User: The target is a bacterial cupin type-2 domain-containing protein, and the binder is a 63-residue minibinder.

Target sequence: MPVQTYHTAAVEIIAPGVTRRLVYTPHLMTVIIDFANGPQTEPNPMHAHPHEQTCYVAAGEVLFFLEGEEPARLQAGDVFYVPSNQKHSIQLLTESVRLVDSFTPIREDFLPKF

Starting binder: GSVREFKVTVYDKDNDEEFEFGRYTLEPGEELDDAYIARVKKRVKKSISGYAPNVEVTVEEVK

In silico complex, binder last:
């Protein structure tokens, strides 16, 4: 059955208090990032990638930074997108935040294939 | 044992923090040689570069 339940999903710890879970098909990837290390006084490092991205804020609040735009404050229910190769980051405004990212093409660098 | 595992540990130089990134199973016929370890390190570094751009990655078989 093509499902992944949250509690049984394989998980990677990408920083203290930050976990990453993912599922994918050949062209689409969904990533769930749970942060428990907020609030932050500074944004996470700016980064860019060729993959197009959308993000749903499932819980908590963030500031969203996109190169060339004013920061936006987002909360649960809000979405943002990142065009290919544009620098972006977030800053956690609450103790915990859940983000649901979608990418195309898939982030092969996130796959546990070596 | 019939199951061989390796773990990946990340040291974040900017924040002076260490954490276990994950654990993975070696498939039959795979060996944790220098080439395999190099691939793991490269993939993990790229995988987290948006969160921690300045890291050291350690790969160890779990005994």
């Amino acid at each position: 059955m093509p499902v992944q339940t949250y509690h049984t999903a394989a998980v990677e710890i990408i920083a203290p208090g930050v976990t990453r879970r993912l599922v994918y098909t050949p062209h689409l990837m969904t990533v769930i990032i749970d942060f428990a290390n907020g609030p932050q006084t500074e944004p996470n490092p700016m980064h860019a990638h060729p993959h197009e991205q959308t993000c749903y804020v499932a819980a908590g609040e963030v500031l969203f930074f996109l190169e060339g735009e004013e920061p936006a404050r987002l909360q649960a229910g809000d979405v943002f997108y990142v065009p290919s190769n544009q620098k972006h980051s977030i800053q956690l405004l609450t103790e915990s935040v859940r983000l649901v990212d979608s990418f195309t093409p898939i982030r092969e660098d996130f796959l546990p294939k070596f | 044992g019939s199951v061989r595992e390796f773990k990946v540990t990340v040291y974040d130089k900017d924040n002076d923090e260490e954490f276990e990134f994950g654990r993975y199973t070696l498939e039959p016929g795979e060996e944790l040689d220098d080439a395999y370890i190099a691939r793991v390190k490269k993939r993990v570094k790229k995988s987290i570069s948006g969160y921690a751009p300045n890291v050291e990655v350690t790969v160890e078989e779990v005994k």

Where do they meet?

Model: The site combines the target's strand E12 to A15, nearby P16, V18, R20 and F35, and its C-terminal stretch, E108 to F114. The binder's second strand pairs with the target's strand, and its helix lies against the C-terminal stretch. All structures and outcomes here are computed, so experiments could show something different.

User: Taking the starting binder as the template, would I regret ordering R39K/R43M?

Model: Probably; predicted binding gets much worse. The two helix arginines hydrogen-bond to the target's backbone, R39 at F114 and R43 at L111 and K113. The mutant has no reliable placement. Methionine cannot supply those side-chain bonds, though either mutation could be responsible.

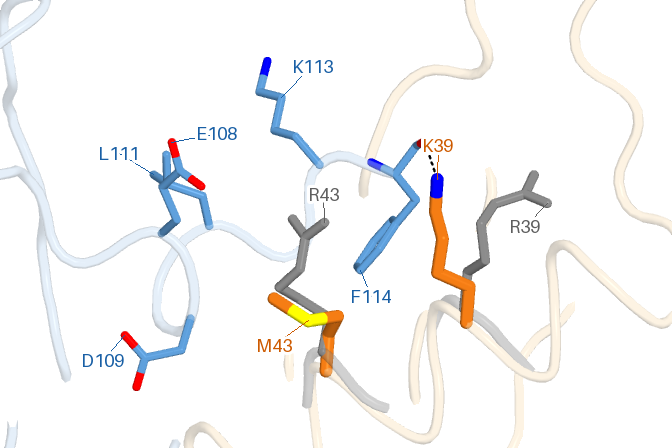
R39K/R43M near target D109, L111, K113 and F114, with old side chains gray, new ones orange and target residues blue. Only one of the repeated predictions is pictured each time, with dashes for its possible hydrogen bonds; the description keeps to bonds found in a majority of the models.

User: Is V40A/R43H a gain-of-affinity change?

Model: Yes, predicted affinity improves, and this becomes the template. A40 still touches target F114. H43 keeps arginine's bond to the target's L111 backbone, loses the one to K113, and adds a bond to E12 and contacts with F110 and P112. A compact polar ring may fit better here, but the mutations share the credit.

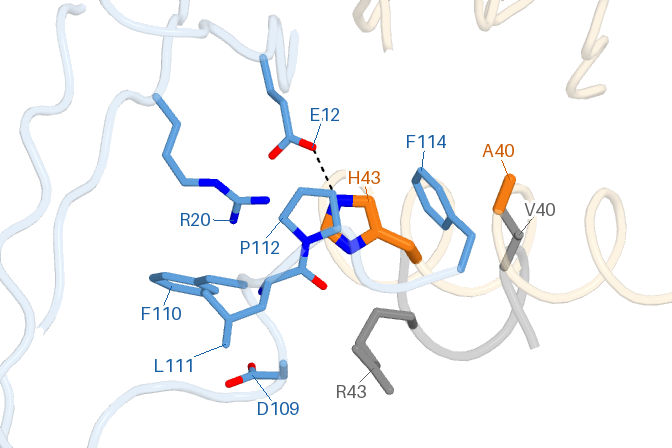
V40A/R43H near target E12, F110, L111, P112 and F114.

User: If we introduce F21T/Y36Q/R39F, should we expect improvement?

Model: No, expect a steep decline. In the template, strand residue F21 covers target E12, I13 and I14, while Y36 and R39 contact target F114. The model cannot dock the mutant convincingly, perhaps because both parts of the interface are disturbed together.

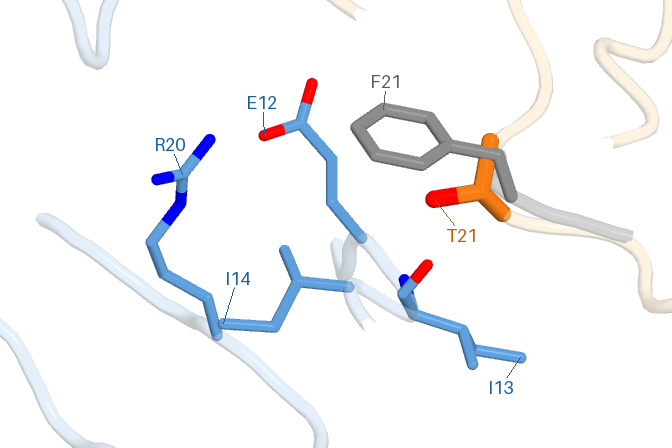
F21T overlaid on the template's pose, near target E12, I13 and I14.

User: How would F21L alone change the interaction?

Model: It is predicted to weaken it greatly, leaving the binding position uncertain. Leucine is still hydrophobic, so this template may depend on how the flat ring fits against target E12, I13 and I14.

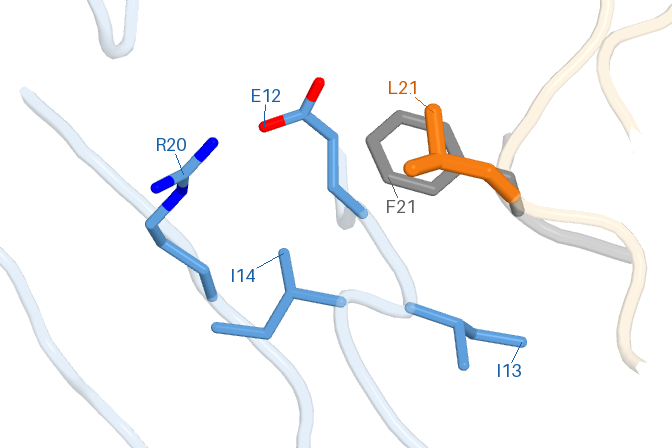
F21L near target E12, I13 and I14.

User: Is E20L/Y24H/H43Y going to bind worse?

Model: Yes, far worse in the prediction, with no dependable docking. Binder E20 only grazes target I13, but Y24 and H43 both hydrogen-bond to target E12 and touch P112 and F114. Resizing both rings may upset that network, though no mutation is isolated.

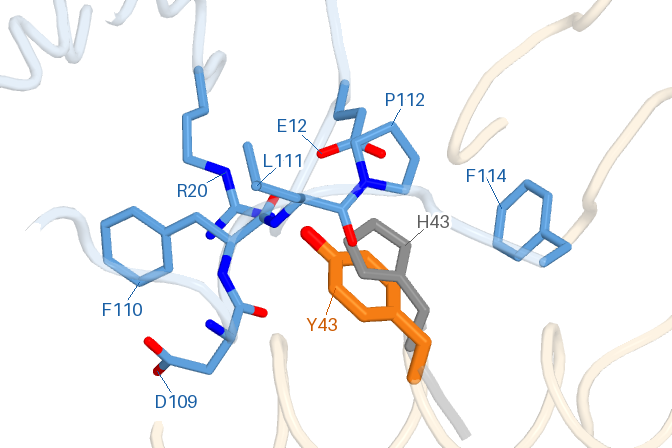
H43Y overlaid on the template's pose, near target E12, L111, P112 and F114.

User: Is F21Y/H43R something I'd regret ordering?

Model: Probably; modelled binding gets worse. Y21 adds hydrogen bonds to target E12 and R20 but loses side-chain contact with I13. R43 bonds to the target's E108 and K113 backbone, giving up histidine's contacts with E12 and F110 to P112. The new polar bonds apparently don't repay the lost fit.

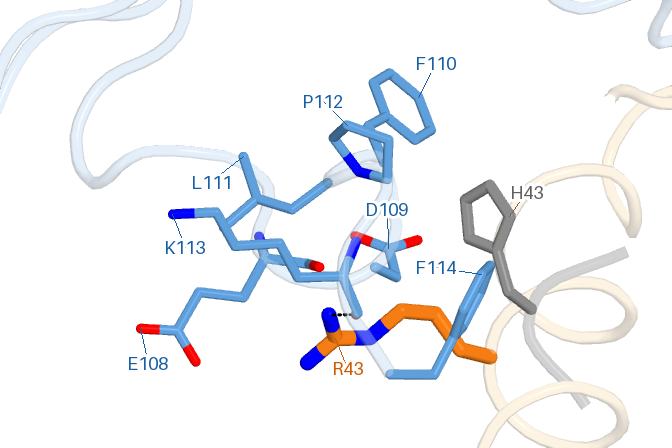
H43R near target E108 to F114.

User: Does Y36L gain affinity?

Model: No, it sharply reduces predicted affinity. This helix position touches target F114 with either side chain, so the contacts don't explain the drop. Tyrosine's broader ring may enclose F114 better or support the binder's fold.

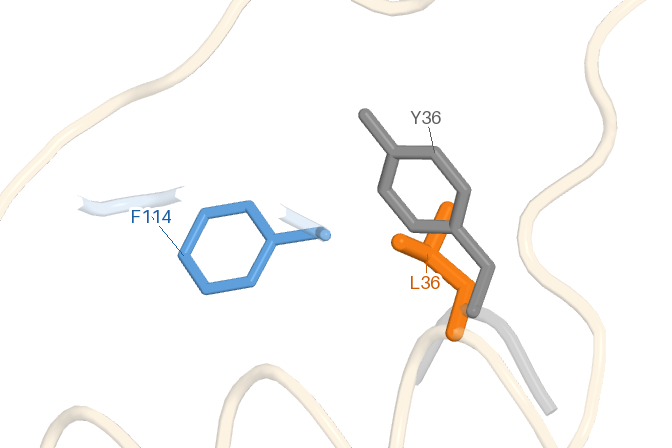
Y36L beside target F114.

User: Should we expect A40L to improve the binder?

Model: No, expect a large decline, with no credible complex emerging. Alanine already touches target F114, so leucine probably takes up room that the target's ring needs.

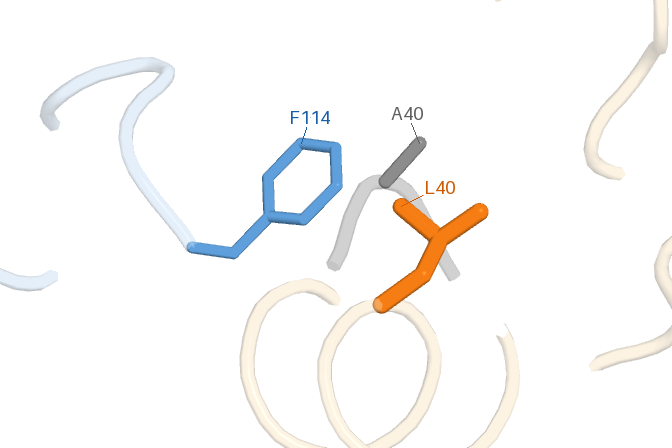
A40L beside target F114.

User: What would Y51T do to the interaction?

Model: It would weaken it, the model predicts. Y51, on the binder's helix, rests against target I14 and A15. Threonine keeps I14 and bonds to its backbone but loses A15, while binder F21 loses side-chain contact with target I13 and I14. A short polar residue seems to cover this nonpolar patch poorly.

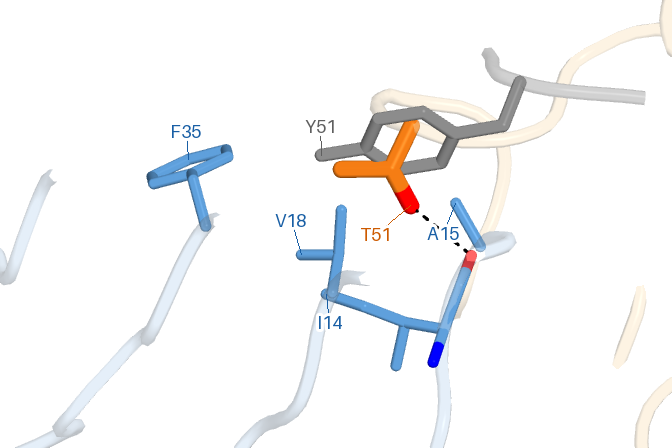
Y51T near target I14, A15, V18 and F35.

User: Will E20V/A40M bind worse?

Model: Yes, much worse by prediction, and its placement is unresolved. Methionine, like leucine, may crowd target F114 where alanine fits. The mutation at binder position 20, which hardly meets the target, could also contribute.

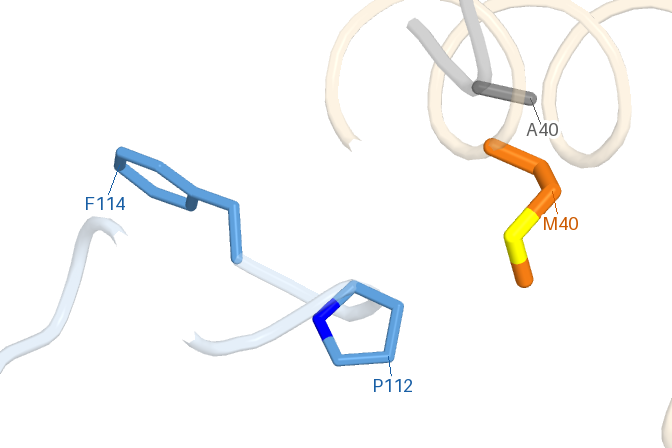
A40M near target P112 and F114.

User: Would I regret ordering A40S?

Model: Probably; computed binding falls a long way. Serine still touches target F114, but binder R39 loses that contact and H43 loses its bond to target E12. Serine is hardly larger than alanine, so its polarity or weaker helix preference is the likelier problem.

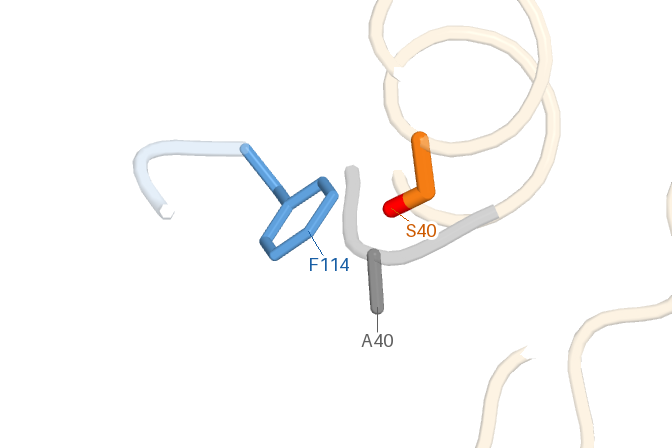
A40S beside target F114.

User: Is F21Y by itself a gain-of-affinity substitution?

Model: No, predicted affinity drops heavily. Tyrosine bonds to target E12 but loses phenylalanine's contacts with I13 and I14, including the backbone pairing, and binder H43 lets go of E12. The hydroxyl may pull the strands out of alignment. The milder loss with F21Y/H43R suggests that arginine partly cushions this.

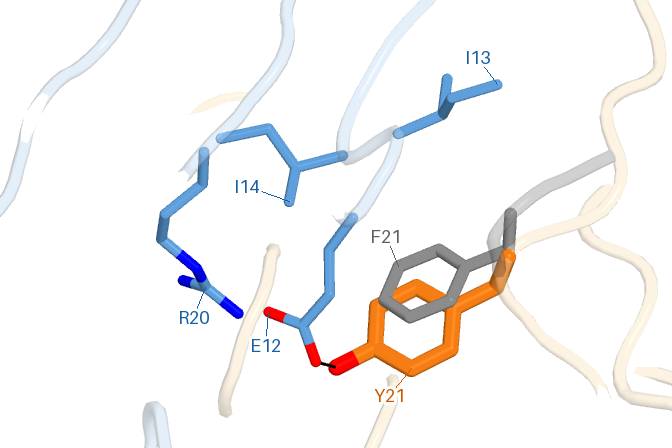
F21Y near target E12, I13, I14 and R20.

User: If we introduce F21V/Y51K, should the binder improve?

Model: No, expect a major decline, with no trustworthy docked structure. F21 and Y51 both cover target I14 in the template. Shrinking one and charging the other may leave that hydrophobic side chain poorly buried.

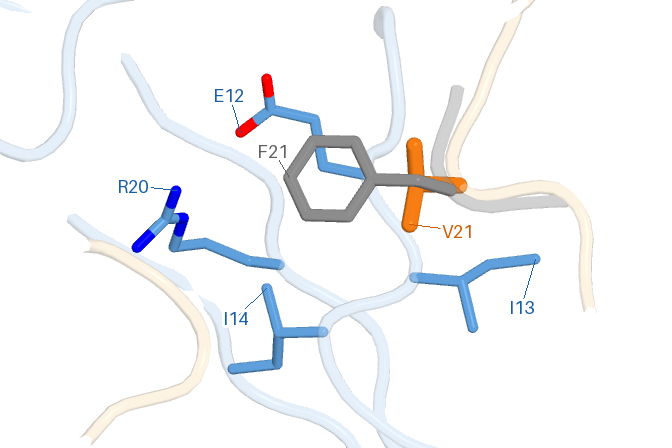
F21V overlaid on the template's pose, near target E12, I13 and I14.

User: How would F19W/F21V/A38E change the interaction?

Model: It is predicted to strengthen it, making this the new template. On the binder's strand, W19 keeps phenylalanine's contacts with target I13 to P16 and adds a hydrogen bond to the I13 backbone. V21 touches only E12 with its side chain but preserves the backbone pairing with I13. Helix position 38 makes no lasting target contact before or after. Binder H43 trades target E12 and P112 for D109, and V44 reaches F114. The larger tryptophan may complement the smaller valine, though no mutation can be credited individually.

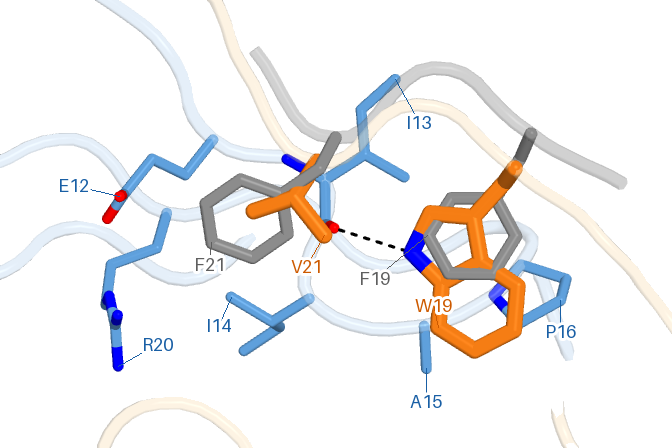
F19W/F21V near target E12 to P16.

User: Is E20M going to bind worse?

Model: Yes, far worse in the model. Both side chains merely brush target I13, so the contacts offer no explanation. Glutamate may help the binder's own stability or charge balance.

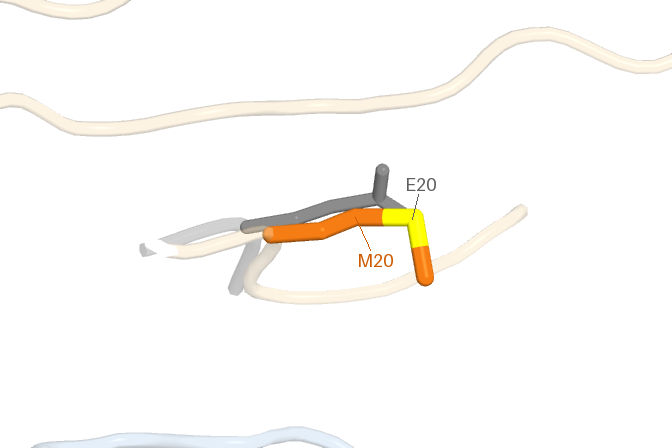
E20M, with no target residue close enough to be drawn.

User: Is E20I/V21T an order I'd regret?

Model: Probably; predicted binding is much poorer. Binder position 20 stays peripheral. T21 adds a bond to the target's I13 backbone but loses valine's contact with E12, and binder V44 loses target F114. Given E20M, removing the glutamate might be enough to account for the decline.

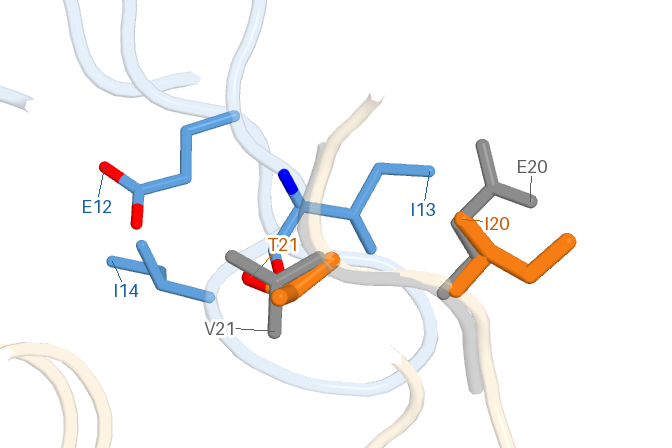
E20I/V21T near target E12, I13 and I14.

User: Does I48P/Y51K raise affinity?

Model: No, modelled affinity falls steeply, and the complex is poorly defined. In this template, I48 touches target I14, and Y51 touches I14 and F35. Proline may distort the helix, while lysine brings charge to a nonpolar surface.

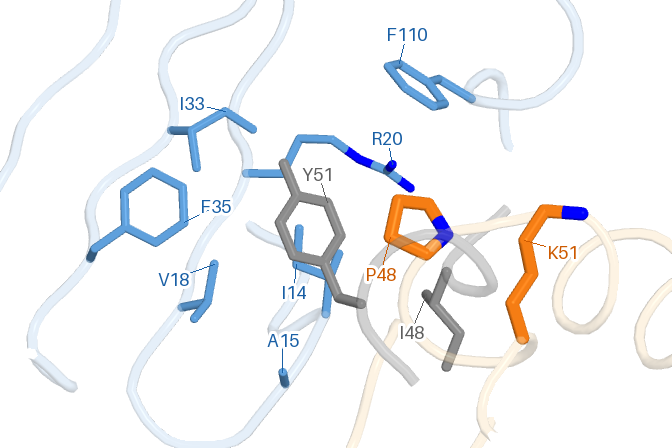
I48P/Y51K overlaid on the template's pose, near target I14, V18 and F35.

User: Should we expect improvement from Y51M?

Model: Yes, improvement is expected, and it becomes the template. Methionine keeps tyrosine's contacts with target I14 and F35 and adds A15 and V18. A flexible, nonpolar chain probably follows this patch more closely than a rigid ring, and reaches further than threonine without lysine's charge.

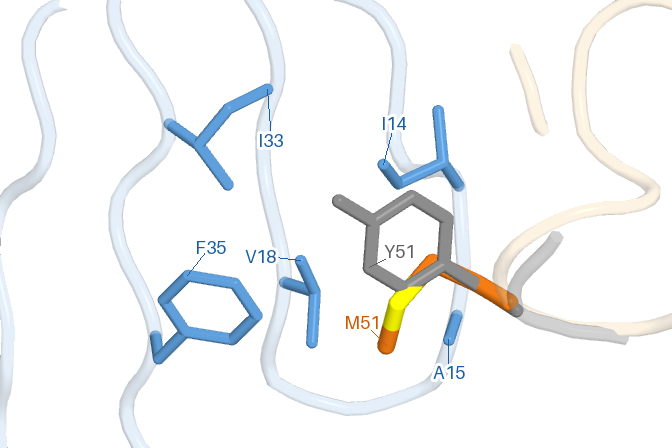
Y51M near target I14, A15, V18 and F35.

User: How would W19M/Y36V/R39L affect the interaction?

Model: It is predicted to weaken it severely, with no convincing bound arrangement. The mutations remove W19's bond to the target's I13 backbone, R39's bond to the F114 backbone, and the Y36 ring beside F114. Any of these losses could matter.

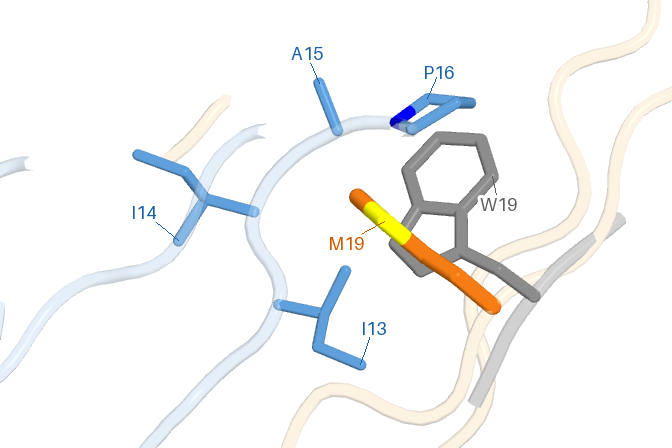
W19M overlaid on the template's pose, near target I13 to P16.

User: Which design is best overall?

Model: The one carrying F19W/F21V/A38E/V40A/R43H/Y51M. It is predicted to bind far better than the starting binder, with a confidently modelled interface.

Final sequence: GSVREFKVTVYDKDNDEEWEVGRYTLEPGEELDDAYIERAKKHVKKSISGMAPNVEVTVEEVK

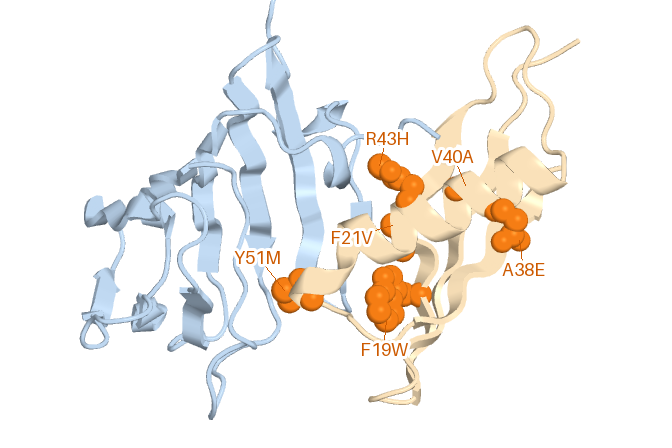
The final complex, with the target pale blue, the binder pale orange and side chains that differ from the start as orange spheres.

User: So what does this target want from a binder?

Model: The predictions favor backbone pairing with target I13 and nonpolar cover around I14. In the best design, binder V21 supplies the pairing, beside a large aromatic hydrogen-bond donor, W19. Valine helps only in the combination that includes that tryptophan. Binder I48 and a flexible, hydrophobic M51 cover target I14, with M51 extending to A15, V18 and F35.

They also favor enclosing target F114 with binder F6, Y24, Y36, R39, H43 and V44, and a small nonpolar residue at 40. Hydrogen bonds flank it, from Y24 to target E12, R39 and H43 to the target's C-terminal backbone, and S47 to target R20 and D109.

On the binder, the predictions argue against bulk or polarity at 40, leucine at 36, leucine or tyrosine at 21 alongside F19, short polar or charged residues at 51, and hydrophobic replacements for E20. An extra hydrogen bond seems a poor trade when it costs close nonpolar contact.